The surface this binder covers is a patchwork of short helices and loops on a SpoIIAA-like protein from an unclassified Syntrophorhabdus, with aromatic and aliphatic side chains lying among charged ones. The binder is a nanobody, numbered sequentially along its chain rather than by an antibody scheme. Nothing here has been tested at the bench: all structures and binding outcomes are computed.

Target: MGVILQQEEDNVRVLRVEGILRKSEFDAVIKPEAEQWGPQTRVRLLVLAEGFQGWERSEEWGDISFILKYGDRIDRIAIVADQKWETELLIFAAAGLRRAPVKFFPLRQIGSARAWLREKG

Starting nanobody: QVKLQQSGGGLVQPGGSLRLSCAASESISDVLTAGWYRQAPGNQRELVATIFLGRLIKYADSVKGRFTISRDNAKNTVYLQMNNLEPGDTAVYYCNLKRYIDETNYEDYWGQGTQVTVSS

Modelled complex:
Amino acid sequence: MGVILQQEEDNVRVLRVEGILRKSEFDAVIKPEAEQWGPQTRVRLLVLAEGFQGWERSEEWGDISFILKYGDRIDRIAIVADQKWETELLIFAAAGLRRAPVKFFPLRQIGSARAWLREKG
Amino acid sequence: QVKLQQSGGGLVQPGGSLRLSCAASESISDVLTAGWYRQAPGNQRELVATIFLGRLIKYADSVKGRFTISRDNAKNTVYLQMNNLEPGDTAVYYCNLKRYIDETNYEDYWGQGTQVTVSS
């Protein structure tokens, strides 16, 4: 309900988050998608978090083993959200990534986020 | 209401060390973030170090390798160990907790601030 993943052209995945992000809902969306990724898969992730209100209290958020396993398939993450969440969203998105750039964009800059996400490199 | 009492800080020579403490009046095991910010005169407050979701630690680039954040849940205390201090570390340091008040809502709590001065 609050988390939806959509595929777009050019290996873009759009993750829409509204309200409180719950661990079970996050995993239910992300795990099936990432399990289809082969070792040569490269994706670019757009996180649209316009109505995002934070993280559910859960001890399970400490389990990032899944993103550690598949994080190398992600070339870039662009995040569009309320600026009050910038620090936390950058930390969360970068967890388990070694080298993929993660960039934050204010709500009014979704066009810039999409342009940056599609840049060569 | 959670109260945060800071201690530590003071005047130190370049290359020296300080340990800041932030004791909470209530449990700190139930927080979204526990962290340290600093503000030098004429500058905006900046993140120094934070523990997010109980496990994920982030440091400002300027302090990586020199500063270590930790916590002791039994003492409801967050620490910042600062080694190899530089004049650029001079600032008022604030501890911050973003604490759950229920499953989904948070409140921010700030300590009173403590001055760290690194003088040549």

Each variant is built on, and compared with, the current lead, which at first is the starting nanobody.

We begin with Thr33Leu and Glu103Asp. In the binder's CDR1, Thr33 grazes target Glu88, while Glu103 in CDR3 makes a backbone-to-backbone hydrogen bond with target Arg57. Does this pair cost us any binding?

Prediction: Yes, a great deal. No reliable pose emerges. Aspartate could in principle keep a backbone bond, so the contacts offer little explanation.

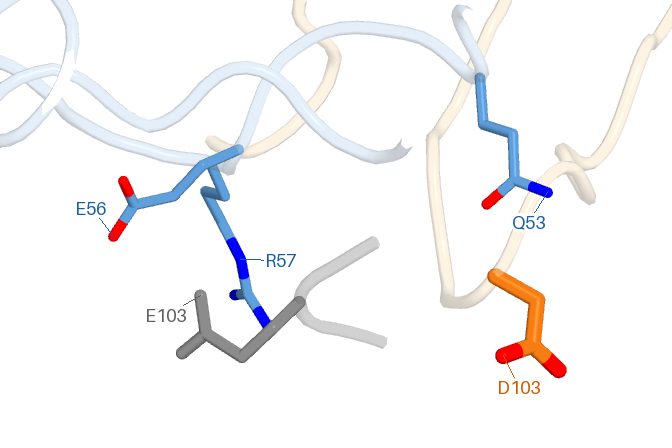
Glu103Asp overlaid on the lead's pose near target Glu56 and Arg57, with the old side chain gray, the new one orange and target residues blue. Each close-up shows one of several predicted models, with close polar atoms joined by dashes; the text follows the consensus of the predictions, so the two can differ.

Next come Asp30Lys and Tyr106His. Asp30 (CDR1) forms a salt bridge with target Arg57. Tyr106 (CDR3) rests on target Gly54 and Trp85 and hydrogen-bonds to the Trp55 backbone. What happens to binding strength?

Prediction: It falls sharply. The complex cannot be placed with confidence. Lysine facing arginine may be repulsive, though the histidine could also contribute.

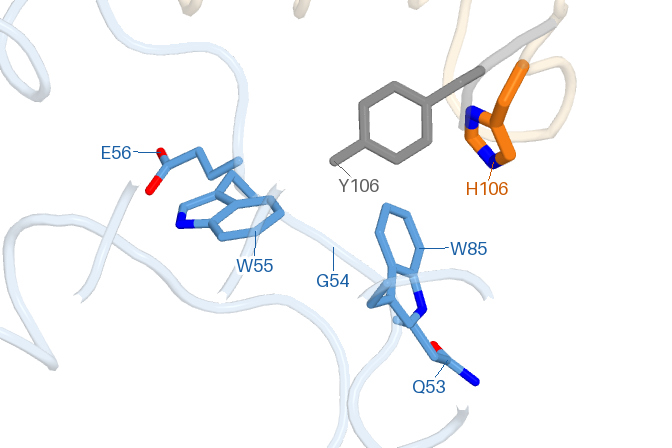
Tyr106His overlaid on the lead's pose near target Gly54, Trp55 and Trp85.

Tyr106Asp replaces that same tyrosine, while Thr50Arg alters a CDR2 residue that just brushes target Ile91. Is this variant an improvement?

Prediction: No, a large regression. Its pose is uncertain. Both mutations bring charge toward hydrophobic side chains, where shedding water is probably costly.

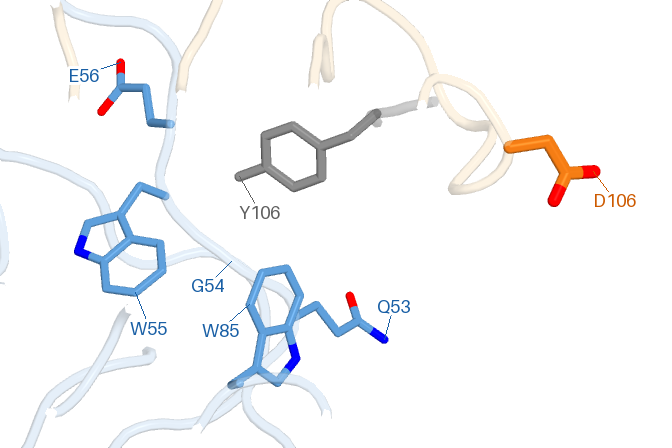
Tyr106Asp overlaid on the lead's pose near target Gly54, Trp55 and Trp85.

Phe52Glu changes a CDR2 ring nestled among target Trp55, Glu88, Ile91 and Phe92. Does it bind more strongly?

Prediction: No, it appears to bind far more weakly. No convincing pose is found. A carboxylate likely suits neither the greasy patch nor the like charge of Glu88.

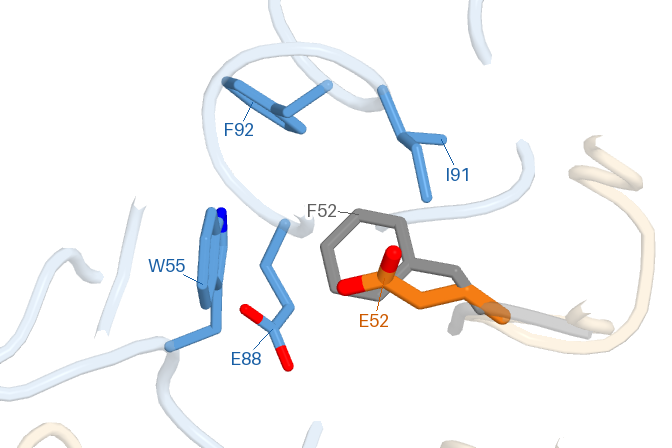
Phe52Glu overlaid on the lead's pose among target Trp55, Glu88, Ile91 and Phe92.

Tyr106Arg, on its own, replaces the ring that meets target Gly54, Trp55 and Trp85. Which tag fits: better, worse or tie?

Prediction: Worse. Arginine keeps Trp85 and forms a salt bridge with target Glu88, but loses Gly54 and the Trp55 hydrogen bond. Binder Thr50, Leu56 and Glu103 also pick up contacts. An exposed salt bridge may simply not repay putting charge beside this hydrophobic patch.

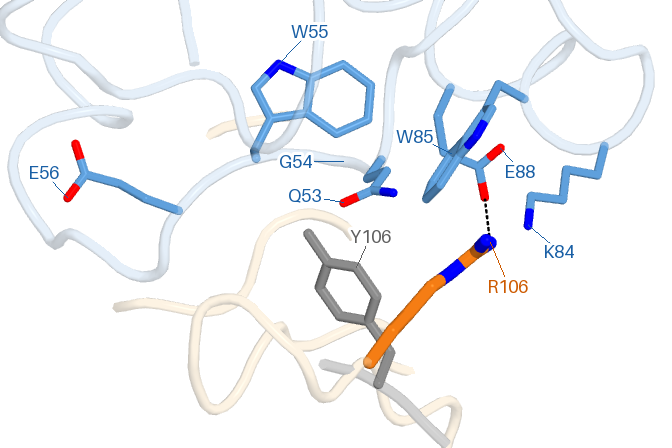
Tyr106Arg with target Trp55, Trp85 and Glu88.

Now take Arg55Lys with Glu103Leu. Binder Arg55 (CDR2) lies against target Gly62, and Glu103 has its backbone bond to target Arg57. Is the variant better, worse or the same as the current lead?

Prediction: Much worse. There is no trustworthy pose. Losing an acid near Arg57 might matter, but the two mutations cannot be separated.

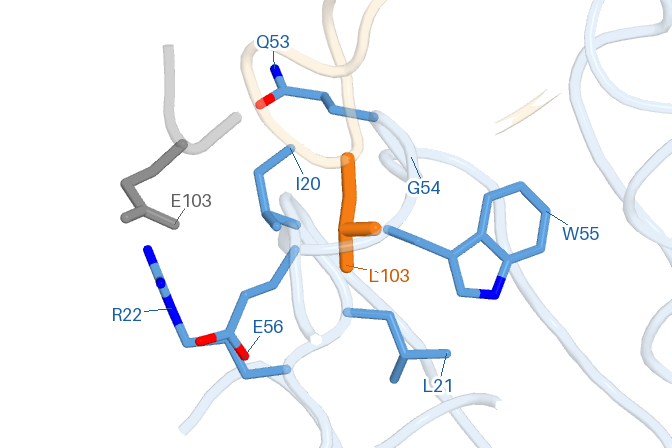
Glu103Leu overlaid on the lead's pose near target Ile20, Arg22 and Glu56.

Leu56Asp alters a CDR2 contact with target Ala95. It comes with Tyr100Ser, at a CDR3 ring that leans on target Glu56 and Arg57 and hydrogen-bonds to the backbone of Trp55 and Glu56. Do we lose any binding?

Prediction: Yes, a lot. The pose is unresolved. Serine probably cannot span the tyrosine's space, and aspartate is a poor partner for a nonpolar surface.

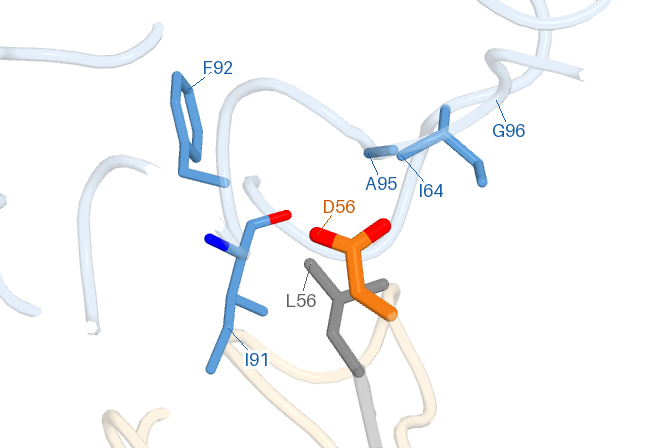
Leu56Asp with target Ile64, Phe92 and Ala95.

Phe52Leu and Tyr106Ile swap two rings for branched aliphatic chains. Phe52 sits among target Trp55, Glu88, Ile91 and Phe92, and Tyr106 meets Gly54, Trp55 and Trp85. How does binding strength respond?

Prediction: It increases, and this becomes the current lead. Leu52 keeps Glu88, Ile91 and Phe92, Ile106 keeps Trp85, and binder Leu56 now reaches target Phe92. Smaller hydrophobic groups may let the loops settle more comfortably, though neither mutation can claim the credit alone. The hydrogen bond from Tyr106 appears dispensable.

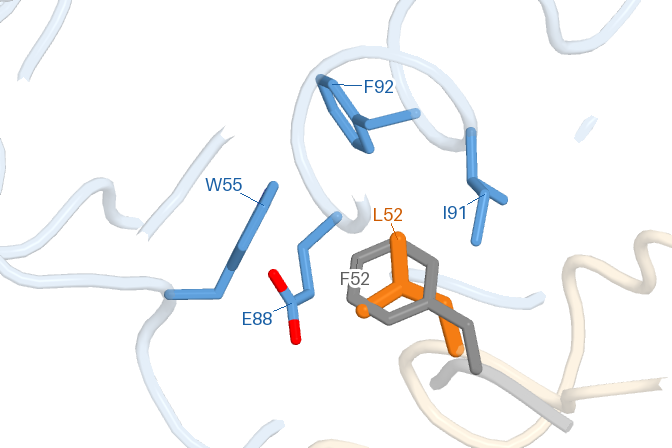
Phe52Leu among target Trp55, Glu88, Ile91 and Phe92.

On this lead, Leu32 (CDR1) touches target Trp55 and Trp85, and Leu53 (CDR2) touches Trp55, Trp61 and Phe92. Does Leu32Tyr with Leu53Met improve binding?

Prediction: No, it is a major step back. No dependable pose results. Tyrosine may crowd the tryptophans, or flexible methionine may fill its aromatic niche less well.

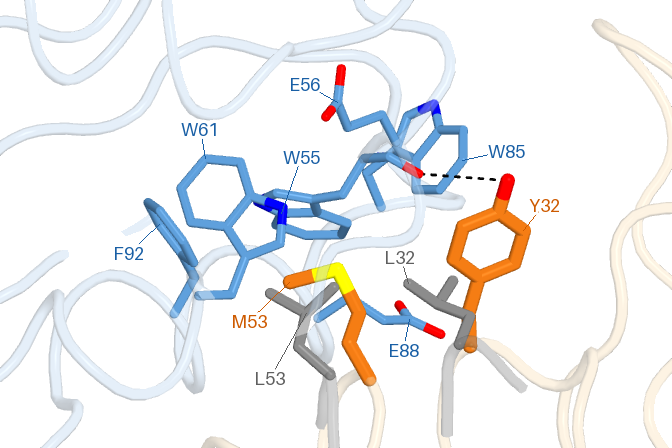
Leu53Met and Leu32Tyr near target Trp55, Trp61, Trp85 and Phe92.

Leu56His changes a side chain that now rests on target Ile64, Phe92 and Ala95. Is binding stronger?

Prediction: No, it looks far weaker. The binder cannot be reliably positioned. These partners are all nonpolar, so histidine's ring nitrogens would likely give up water and get little back.

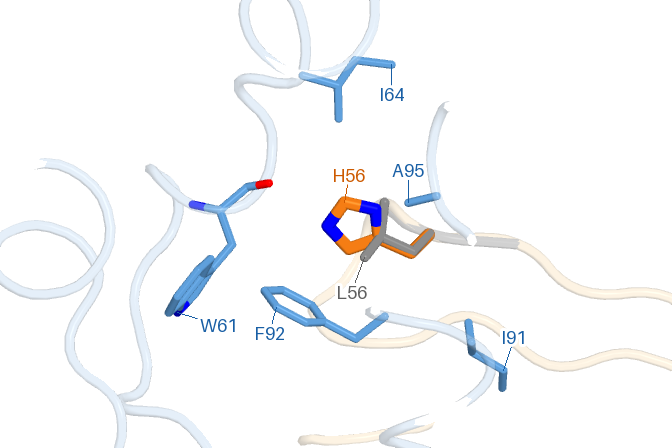
Leu56His overlaid on the lead's pose near target Ile64, Phe92 and Ala95.

Thr33Ile changes the light touch on target Glu88, and Leu52Asp replaces the leucine against Glu88, Ile91 and Phe92. Better, worse or tie?

Prediction: Worse, by a wide margin. The pose is doubtful. This echoes Phe52Glu and suggests an acid is unwelcome at 52, although Thr33Ile may share the blame.

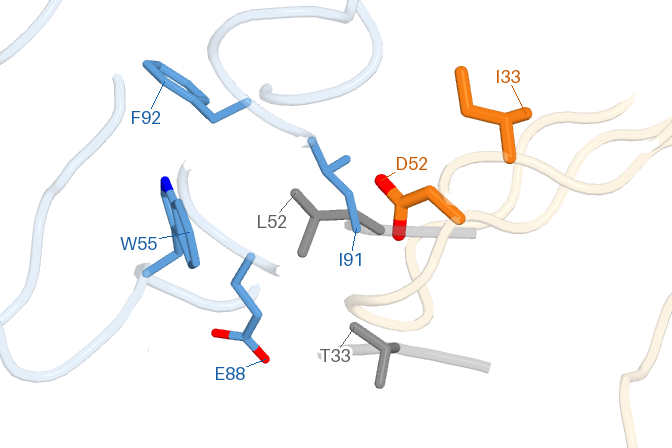
Leu52Asp and Thr33Ile near target Glu88, Ile91 and Phe92.

Consider Leu53Phe with Arg55His. Leu53 meets target Trp55, Trp61 and Phe92, while binder Arg55 lies on target Gly62 and now hydrogen-bonds to its backbone. How does this compare with the current lead?

Prediction: Better, and both mutations are carried forward. Each new residue keeps its predecessor's partners. Binder Glu103 gains a backbone bond and a salt bridge to target Arg57, and Tyr100 gains contact with target Glu56, while Leu56 leaves Phe92 and Ile106 leaves Trp85. Phenylalanine plausibly fills the aromatic cluster more fully, but histidine's share is unknown.

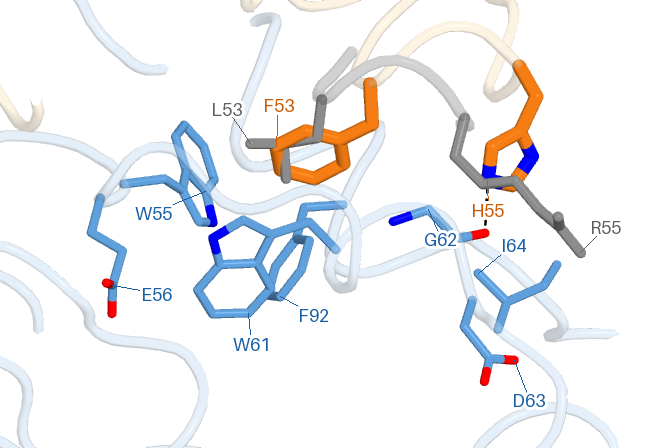
Leu53Phe and Arg55His with target Trp55, Trp61, Gly62 and Phe92.

Tyr100Asn replaces the ring that lies along target Glu56 and Arg57 and hydrogen-bonds to the Trp55 backbone. Is there a price in binding?

Prediction: Yes, a steep one. The pose shifts, and asparagine only skims Trp55 and Arg57. Binder Ile106 regains target Trp85, but Glu103 loses its hold on Arg57 and Thr104 leaves target Ile20. The tyrosine seems to brace CDR3 against this target loop.

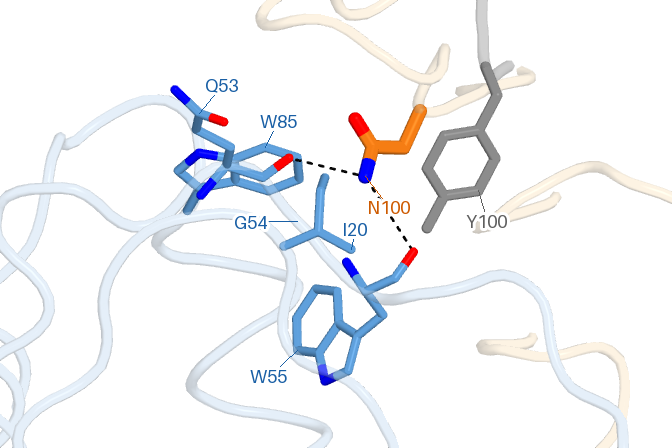
Tyr100Asn near target Ile20, Trp55 and Trp85, with the old binder overlaid on the new pose.

Leu52Ala and Leu56Gly trim two CDR2 leucines, the first touching target Glu88, Ile91 and Phe92, the second Ile64 and Ala95. What is the effect on binding strength?

Prediction: It drops heavily. No pose is convincing. Neither mutation adds charge, so lost hydrophobic bulk is a likely cause, perhaps along with a floppier loop.

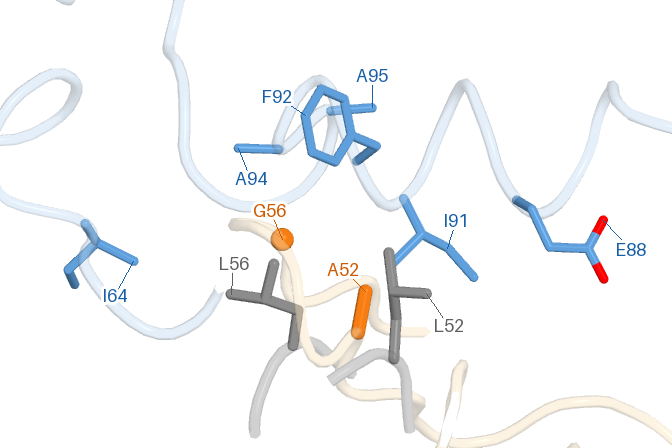
Leu56Gly and Leu52Ala near target Ile64, Ile91, Phe92 and Ala95.

Leu52Asn alters the same contact with target Glu88, Ile91 and Phe92, while Phe53Leu restores the original residue against Trp55, Trp61 and Phe92. Is that an advance?

Prediction: No, a big setback. The pose is unreliable. Leucine at 53 served in earlier leads, so suspicion falls on asparagine, which is near leucine in size but polar.

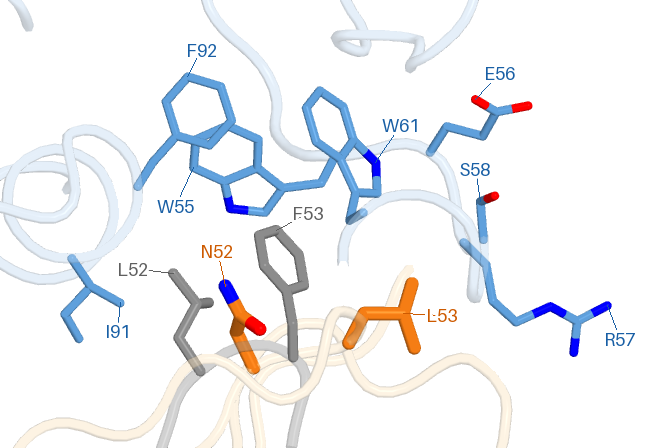
Phe53Leu and Leu52Asn near target Trp55, Trp61, Ile91 and Phe92.

The same Phe53Leu reversion is now paired with Leu32Met, at a residue resting on target Trp55. Does this variant bind more tightly?

Prediction: No, it appears weaker. Leu53 keeps the same aromatic partners, and Met32 extends to target Trp85 and Glu88. Binder Thr50, Leu52 and Leu56 add contacts too, but hydrogen bonds from His55 to target Gly62 and from Glu103 to target Arg57 disappear. Touching more residues need not mean fitting better.

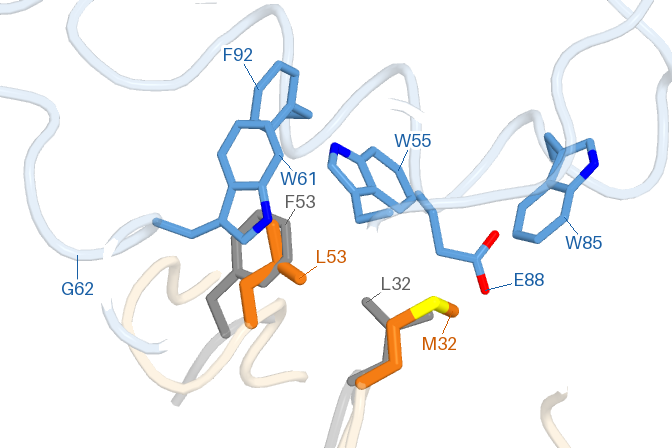
Phe53Leu and Leu32Met with target Trp55, Trp61, Trp85 and Glu88.

Phe53Tyr adds a hydroxyl to the ring among target Trp55, Trp61 and Phe92, and Lys58Arg changes a CDR2 residue lying on target Ile91. Which tag does it earn: better, worse or tie?

Prediction: Far worse. No credible pose appears, although both swaps look conservative. A buried hydroxyl without a partner could be responsible, as could the broader arginine tip.

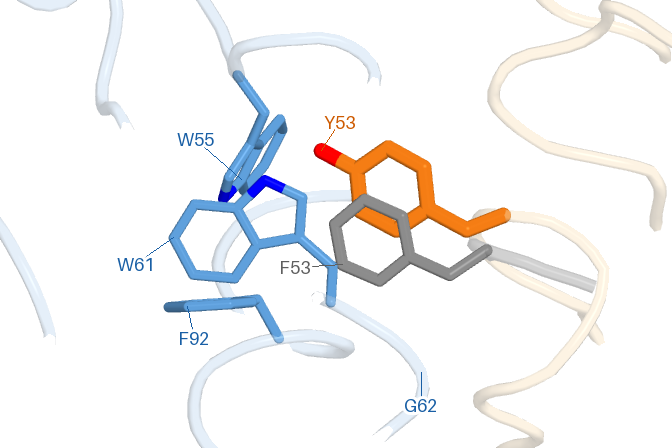
Phe53Tyr near target Trp55, Trp61 and Phe92.

Asp30Asn removes the charge from the binder's CDR1 salt bridge with target Arg57. Is it better, worse or the same as the current lead?

Prediction: Better, and it takes the lead. Asn30 hydrogen-bonds to Arg57 and rests against it. Binder Glu103 already pairs with that arginine, so a neutral amide may keep a polar contact at a lower cost in shed water.

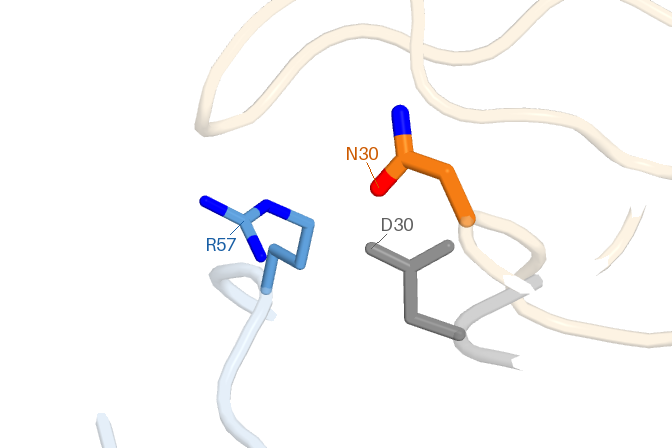
Asp30Asn beside target Arg57.

That variant is the best overall, carrying Asp30Asn, Phe52Leu, Leu53Phe, Arg55His and Tyr106Ile. It is predicted to bind far better than the starting nanobody, with a confidently modelled interface.

Final nanobody: QVKLQQSGGGLVQPGGSLRLSCAASESISNVLTAGWYRQAPGNQRELVATILFGHLIKYADSVKGRFTISRDNAKNTVYLQMNNLEPGDTAVYYCNLKRYIDETNIEDYWGQGTQVTVSS

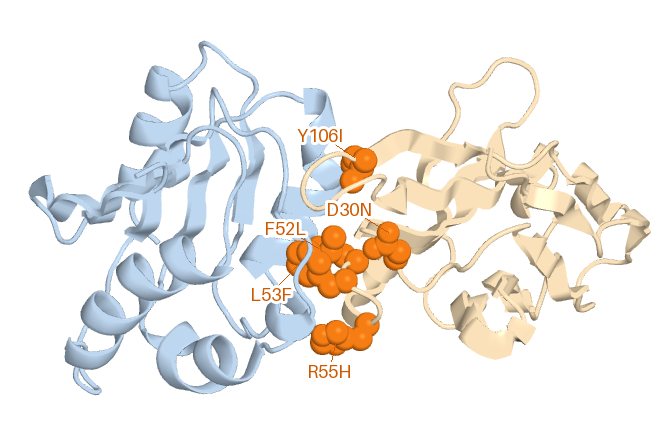
The final complex, with the target pale blue, the binder pale orange and side chains that differ from the start as orange spheres.

So what does this target want? The predictions favor a hydrophobic CDR2: leucine at binder position 52 against target Ile91 and Phe92, phenylalanine at 53 among Trp55, Trp61 and Phe92, and leucine at 56 against Ile64, Ile91 and Ala95. Around that core, binder Leu32 covers target Trp55, His55 bonds to the Gly62 backbone and Lys58 lies on Ile91.

Along the target's Trp55 to Arg57 loop, they favor a large ring and polar partners: binder Tyr100 as a brace, with neutral Asn30 and acidic Glu103 engaging Arg57. Isoleucine at 106 is acceptable, though it makes no notable contact in the final model.

The changes to avoid, on these predictions, are polar or charged residues at 52 and 56, trimming those leucines together, a small side chain at 100 and arginine at 106. Lysine at 30 and tyrosine at 32 or 53 also look risky, but each was tried only alongside another mutation.